The target is an HMA domain-containing protein from a Planctomycetota bacterium.

Target sequence, possibly a single domain of the protein: MSIYKLTNLESNTPKKEQEKLSSALNKLSGVTSSKLSPERKEFSLECSGTAPSFDAVKSACTGAGFQLQPQADKQPQGQQQKQK

Starting antibody Fv (heavy chain H: and light chain L:, each numbered sequentially): VH: QVQLQESGPGLVKPSETLSLTCTVSGGSISSSNYYWGWIRQPPGKGLEWIGSIYYSGTTYYNPSLKSRVTISVDTSKNQFSLKMNSMTAADTAVYYCARLIPQIIIFDLPQPKVFVDYWGQGTLVTVSS VL: QSALTQPPSVSGAPGQRVAISCTGSSANIGDDNLVHWYQQLPRTAPKLLIYGTAKRASGVPDRFSGSQSGTSASLVITGLQPEDEADYFCQSNDDSLHAAVFGTGTKVTVL

Structure prediction before any mutation:
Amino acid sequence: MSIYKLTNLESNTPKKEQEKLSSALNKLSGVTSSKLSPERKEFSLECSGTAPSFDAVKSACTGAGFQLQPQADKQPQGQQQKQK
Amino acid sequence: QVQLQESGPGLVKPSETLSLTCTVSGGSISSSNYYWGWIRQPPGKGLEWIGSIYYSGTTYYNPSLKSRVTISVDTSKNQFSLKMNSMTAADTAVYYCARLIPQIIIFDLPQPKVFVDYWGQGTLVTVSS
Amino acid sequence: QSALTQPPSVSGAPGQRVAISCTGSSANIGDDNLVHWYQQLPRTAPKLLIYGTAKRASGVPDRFSGSQSGTSASLVITGLQPEDEADYFCQSNDDSLHAAVFGTGTKVTVL
């Protein structure tokens, strides 16, 4: 599981736009679900098998109207907070 | 490997309440990644979603059944349950519990969009006088 | 309130290709409402076969494939095997009902 940051995901982003992002991500090979944290400008992907490449994730985000931050900001493994 | 097992009576009299329990083993019901559901299948017929629950207790029901269905969760026993009031012969079916994967996990969705990754074995419930 | 529509049955000889349609509406099949497929062998519980339109569940052979276009979806089985004889159900989520909805089911017969 990897954590991704978006420049334009906000706490007030409409749920319909969040679902559009999720639908685009769930079309990616290996993705089973997504978890969005608008207050942290983040999402993570639950995957089965090989996770999608960073470029594939970036393209899906752009297609849904979201801008993915550069990859330099990876989350350390084993440290993840759950969302309500 | 996660396993789901339904338990409860196989025979219910008309107008009485069905009570079923699903026991989850090989995994925790308290996972933030899953919803837990009930689905039924009348003999020789198709599948009908009854409803689902998140481990926090939030429930989601099929609108056609909502008035007589209650789903609950007991995290200490790793179980969730179905109660269905006012049973009739039309409610005779195999009842399945299920683990559901949501497309997206965010707070306050009116209904998560789901698919089933694990089904229980199923239990036949016959409604007969 | 309506189920997704599937043909009641399809058949094919071993090695042949069969296709199962799943027809819905703009409320329940589209870019935001993906279609999933389950296989139900005789006298058993259903099993996840395809999720998210085209992704195979673990252990599902690549002769099973899914696709989705407009308000319809399709499950294709190539190289049909005797063990593929089962009932197949599509499933999506309906925006109007706020509920999961299943297809009417298709019996696949291997001749």

All structures and binding effects here come from computational prediction, not from measurement.

## Variant 1: H:Ile106Thr

This CDR-H3 substitution is predicted to weaken binding. H:Ile106 rests against target Lys15, Gln18 and Leu36, whereas the threonine variant cannot be placed reliably. A smaller, polar side chain probably covers the leucine and the lysine's hydrocarbon stem less well.

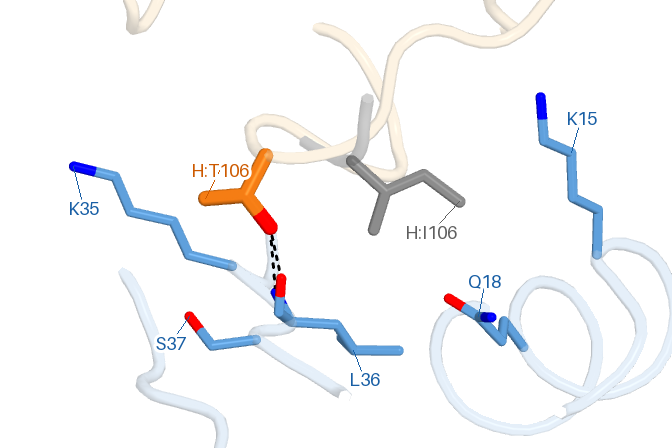
H:Ile106Thr, with the old side chain gray, the new one orange and target residues, including Lys15, Gln18 and Leu36, blue. Throughout, dashed lines are the polar contacts of just the one model drawn; the description keeps to bonds found in a majority of the models.

## Variant 2: H:Ser32Val + H:Phe107Gly

Together these leave predicted binding essentially unchanged, so the parent sequence stays. In CDR-H1, valine drops serine's marginal contact with target Lys35. In CDR-H3, H:Phe107 only grazes target Lys15, while glycine forms a backbone hydrogen bond with target Leu36. Target Lys35 gains a salt bridge to H:Asp108 but loses its hydrogen bond to H:Asn33, and some CDR-H3 packing goes too. Gains and losses may cancel.

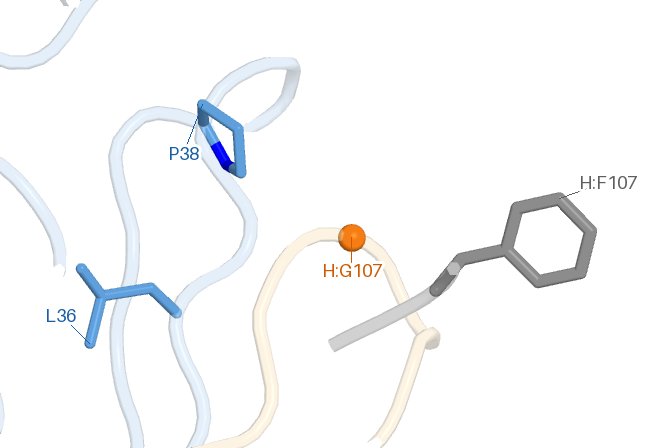
H:Phe107Gly near target Leu36 and Pro38, with the old binder overlaid on the new pose.

## Variant 3: L:Tyr51Arg

Arginine at this framework position underperforms in silico. Tyrosine lies against target Thr32, and no dependable pose emerges for its replacement. A flexible, charged side chain may be a poor partner for that small, neutral residue.

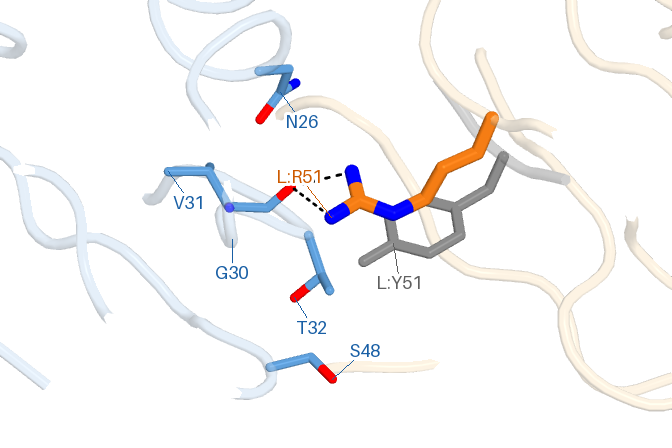
L:Tyr51Arg with target Asn26, Val31 and Thr32.

## Variant 4: H:Phe107Trp + L:Asn33Met

This pair is predicted to strengthen binding and enters the parent sequence. Where phenylalanine hardly reaches the target, H:Trp107 spreads over target Ser37, Pro38 and Glu39, and its backbone bonds to that of target Leu36. In CDR-L1, L:Met33 brushes target Lys16 and Ser23, where asparagine has no stable contact.

The gain comes despite a lost salt bridge between L:Asp31 and target Lys27. The broad indole is a plausible contributor, but this comparison cannot separate the two substitutions.

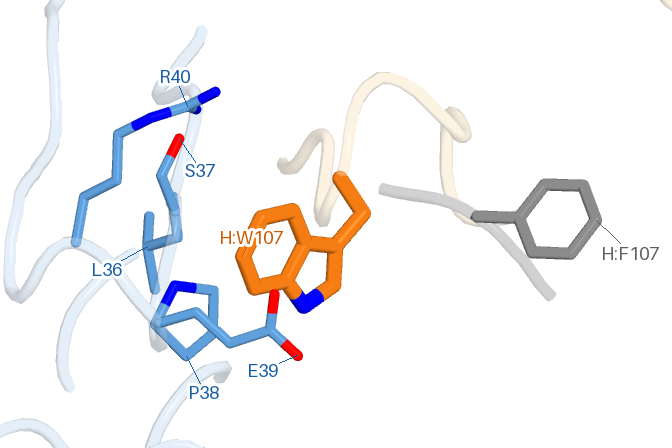
H:Phe107Trp beside target Leu36 through Arg40, with the old binder overlaid on the new pose.

## Variant 5: H:Ile105Val + L:Leu34Val

The two valines are predicted to diminish binding sharply. In the parent, H:Ile105 in CDR-H3 pairs its backbone with target strand residues Ser34 and Leu36 and leans on Lys35 between them. L:Leu34 in CDR-L1 covers target helix residues Ser23, Asn26 and Lys27. Shortening either could loosen the fit, but there is no trustworthy pose to check.

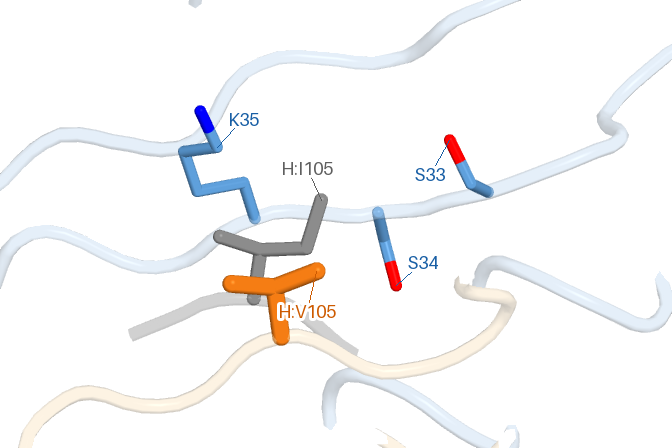
H:Ile105Val alongside target Ser33, Ser34 and Lys35.

## Variant 6: L:Tyr51Leu

Leucine outperforms tyrosine in silico and is carried forward. It makes less contact with target Thr32, so direct packing does not explain the gain. Elsewhere, H:Asp108 forms a salt bridge with target Lys35 as H:Asn33 lets go, H:Lys113 meets target Glu19, and L:Asp31 meets target Lys20. A smaller, uncharged side chain may let the loops settle differently.

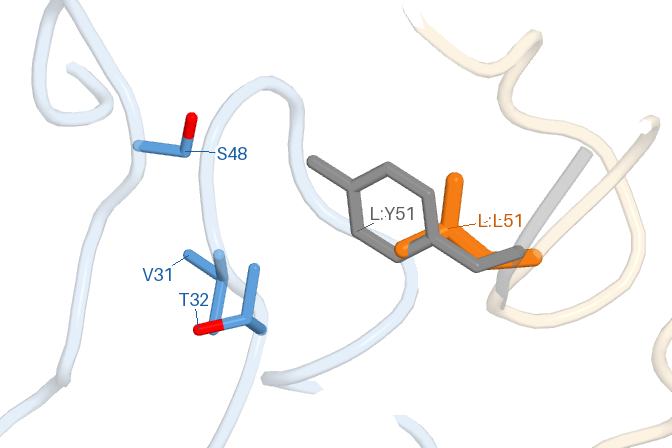
L:Tyr51Leu near target Val31, Thr32 and Ser48.

## Variant 7: H:Ile104Tyr

Tyrosine here is predicted to weaken binding greatly. H:Ile104 in CDR-H3 sits between the target's helix (Gln18, Glu19, Ser22) and strand (Leu36). The variant's pose is uncertain, but a long aromatic side chain may simply be too bulky for that space.

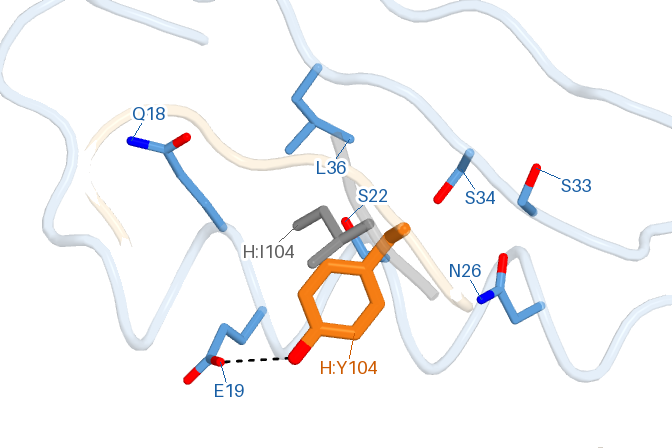
H:Ile104Tyr among target Gln18, Glu19, Ser22 and Leu36.

## Variant 8: H:Ile104Tyr + H:Ile105Val

This combination underperforms badly in silico. H:Tyr104 hydrogen-bonds to target Glu19 but gives up isoleucine's contacts with target Gln18 and Leu36. H:Val105 retains that position's strand contacts, while H:Gln103 and H:Trp107 lose their backbone bonds to the strand. Since tyrosine alone is already damaging, it probably pushes the loop out of place, and valine offers no rescue.

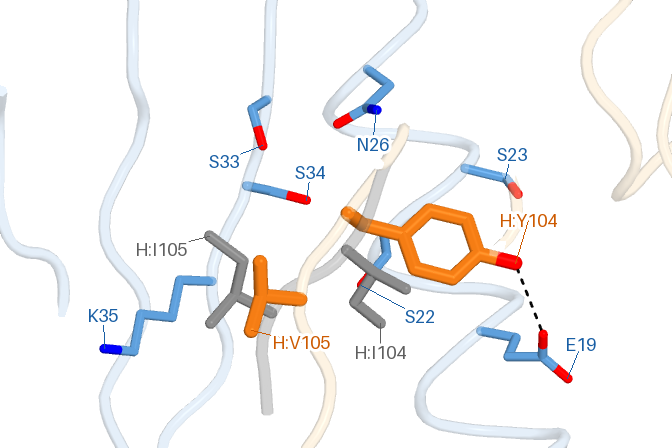
H:Ile104Tyr + H:Ile105Val with target Glu19, Ser22, Ser34 and Lys35.

## Variant 9: H:Trp107Phe

Restoring phenylalanine is predicted to diminish binding. It keeps the backbone bond to target Leu36 and the contacts with target Ser11, Pro38 and Glu39, but no longer reaches Ser37. The light chain also loses polar links to target Lys20 and Ser23. This reversion shows that tryptophan itself helps in the model, perhaps through its larger ring surface.

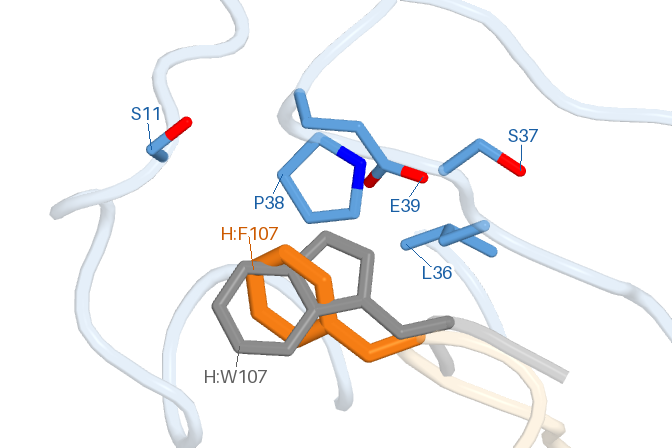
H:Trp107Phe beside target Ser11, Ser37, Pro38 and Glu39.

## Variant 10: H:Asp108Glu + L:Leu34Ile

These conservative substitutions are predicted to weaken binding substantially. In CDR-H3, glutamate keeps the charge but loses aspartate's salt bridge to target Lys35. L:Ile34 still meets target Ser23 and Lys27 but misses Asn26, and the bridge from L:Asp31 to target Lys20 disappears. Length and branching seem to matter, though either substitution could dominate.

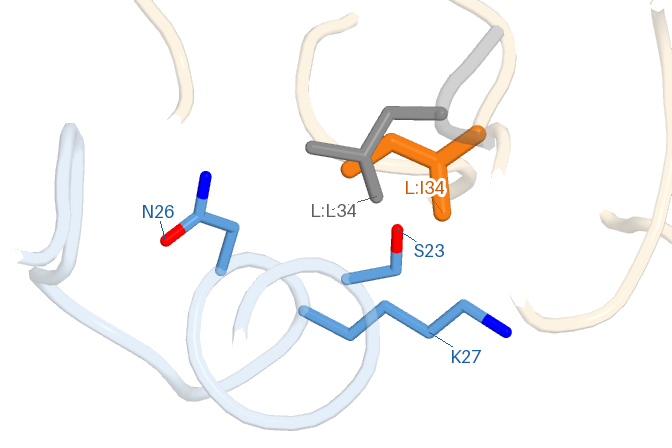
L:Leu34Ile with target Ser23, Asn26 and Lys27.

## Variant 11: L:Asp32Asn

Neutralizing this CDR-L1 residue gives a variant that underperforms in silico. Aspartate forms a salt bridge with target Lys16 while lying near the like charge of target Glu19. Asparagine removes both interactions, keeping contact with target Lys20 and Ser23, and some CDR-H3 packing is lost. The attraction apparently outweighs the repulsion.

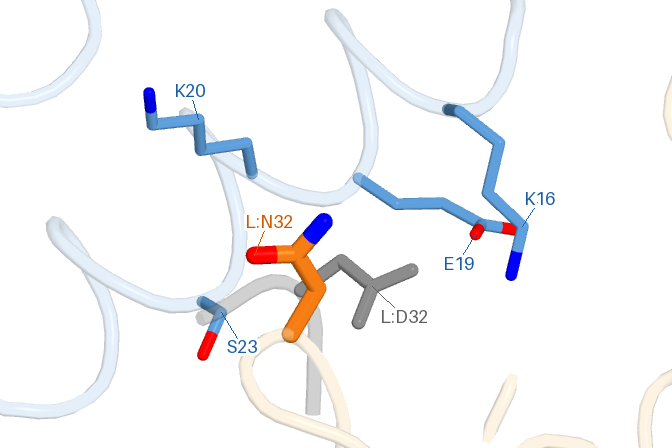
L:Asp32Asn among target Lys16, Glu19, Lys20 and Ser23.

## Variant 12: L:Leu34Met

Methionine is predicted to diminish binding severely. Leucine's fit against target Ser23, Asn26 and Lys27 gives way to a complex that cannot be modelled with confidence. Hydrophobicity alone seems insufficient, and leucine's branched shape may be what suits this helix face.

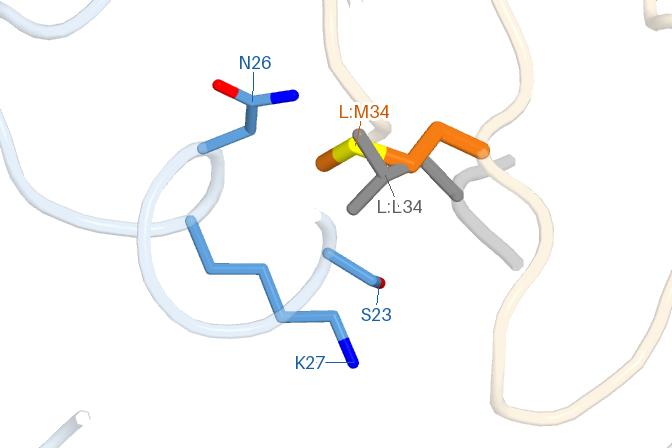
L:Leu34Met facing target Ser23, Asn26 and Lys27.

## Variant 13: H:Asp108Tyr

This variant underperforms the parent by a wide margin in silico. The salt bridge to target Lys35 disappears, and tyrosine finds no lasting contact. Neighbouring CDR-H3 residues also lose packing against target Leu36 and Pro38, suggesting that the short carboxylate helps position the loop.

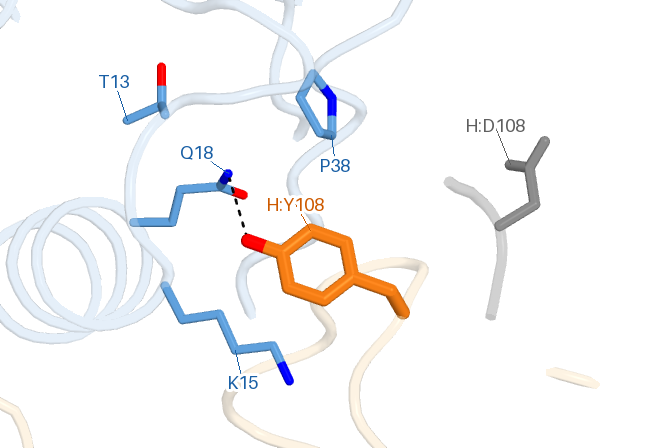
H:Asp108Tyr with target Lys15, Gln18 and Pro38, the old binder overlaid on the new pose.

## Variant 14: H:Ile101Ser + L:Gly52Asn

The pair is predicted to weaken binding drastically. H:Ile101 in CDR-H3 only skims target Thr32 and Ser33, as L:Gly52 in CDR-L2 does target Asn26 and Lys27. Such light contacts do not explain the loss, and the variant has no reliable pose. Lost loop support or crowding at the glycine site are both possible.

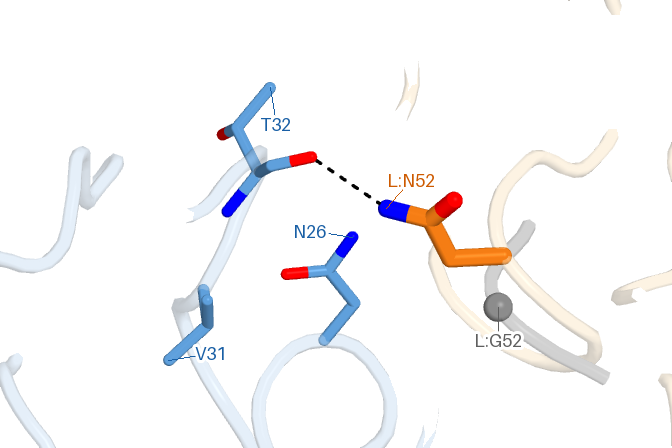
L:Gly52Asn near target Asn26, Val31 and Thr32.

## Variant 15: H:Val116Pro

Proline is predicted to boost binding and joins the parent sequence. Neither residue at this CDR-H3 position holds a target contact, so proline may act by restricting the loop's backbone. H:Gln103 gains hydrogen bonds to target Ser22 and the backbone of target Glu19, and H:Leu109 reaches target Lys15. Some contacts are given up, including the backbone bond between H:Ile105 and target Leu36.

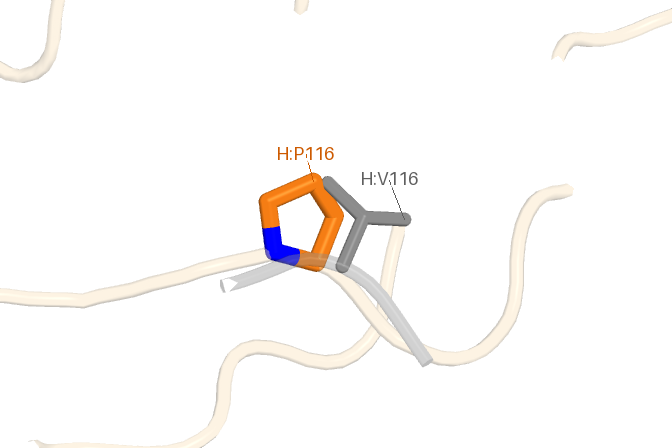
H:Val116Pro, with no target residue close enough to draw.

## Variant 16: L:Met33Asn

Returning to asparagine is predicted to diminish binding greatly, so methionine stays. Both merely brush target Ser23, leaving the result unexplained locally. CDR-H3 contacts rearrange, however: H:Gln103 loses its new side-chain hydrogen bonds and its backbone pairing with target Ser34. Methionine may support that loop indirectly.

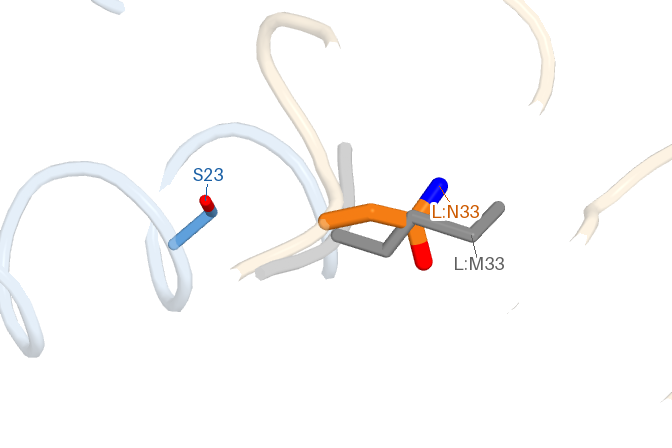
L:Met33Asn beside target Ser23.

## The resulting design

The best design is variant 15, carrying H:Phe107Trp + H:Val116Pro + L:Asn33Met + L:Tyr51Leu. It far outperforms the starting antibody in silico, with a confidently predicted interface.

Final sequence: VH: QVQLQESGPGLVKPSETLSLTCTVSGGSISSSNYYWGWIRQPPGKGLEWIGSIYYSGTTYYNPSLKSRVTISVDTSKNQFSLKMNSMTAADTAVYYCARLIPQIIIWDLPQPKVFPDYWGQGTLVTVSS VL: QSALTQPPSVSGAPGQRVAISCTGSSANIGDDMLVHWYQQLPRTAPKLLILGTAKRASGVPDRFSGSQSGTSASLVITGLQPEDEADYFCQSNDDSLHAAVFGTGTKVTVL

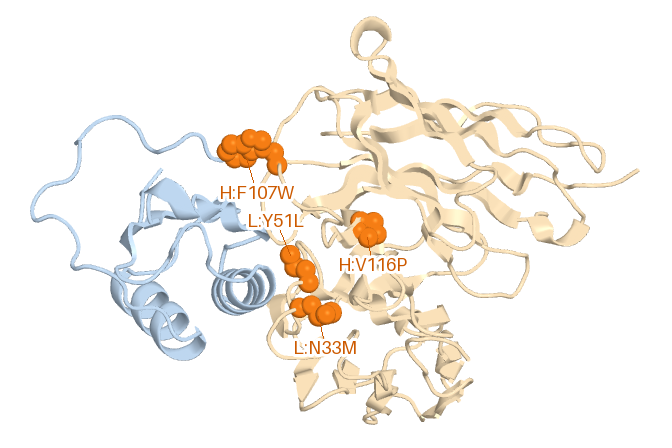
The final complex, with the target pale blue, the binder pale orange and substituted side chains as orange spheres.

The predictions favor a CDR-H3 that spans the target's helix and strand. H:Gln103 supplies hydrogen bonds, aliphatic H:Ile104 fits between target Glu19, Ser22 and Leu36, and H:Ile105 pairs its backbone with target Ser34. Along the helix, they favor leucine at L:34 and complementary charges: L:Asp31 for target Lys20, L:Asp32 and L:Asp95 for target Lys16, and H:Lys113 for target Glu19. L:Lys55 bonds to the target backbone around the helix end.

H:Ile106, H:Trp107 and H:Asp108 are also preferred, although their earlier contacts are not among the final model's main ones. L:Met33, L:Leu51 and H:Pro116 help with little or no direct contact. The predictions argue against tyrosine at H:104 or H:108, threonine at H:106, arginine at L:51, removing the charge at L:32, and even a similar hydrophobic replacement for L:Leu34.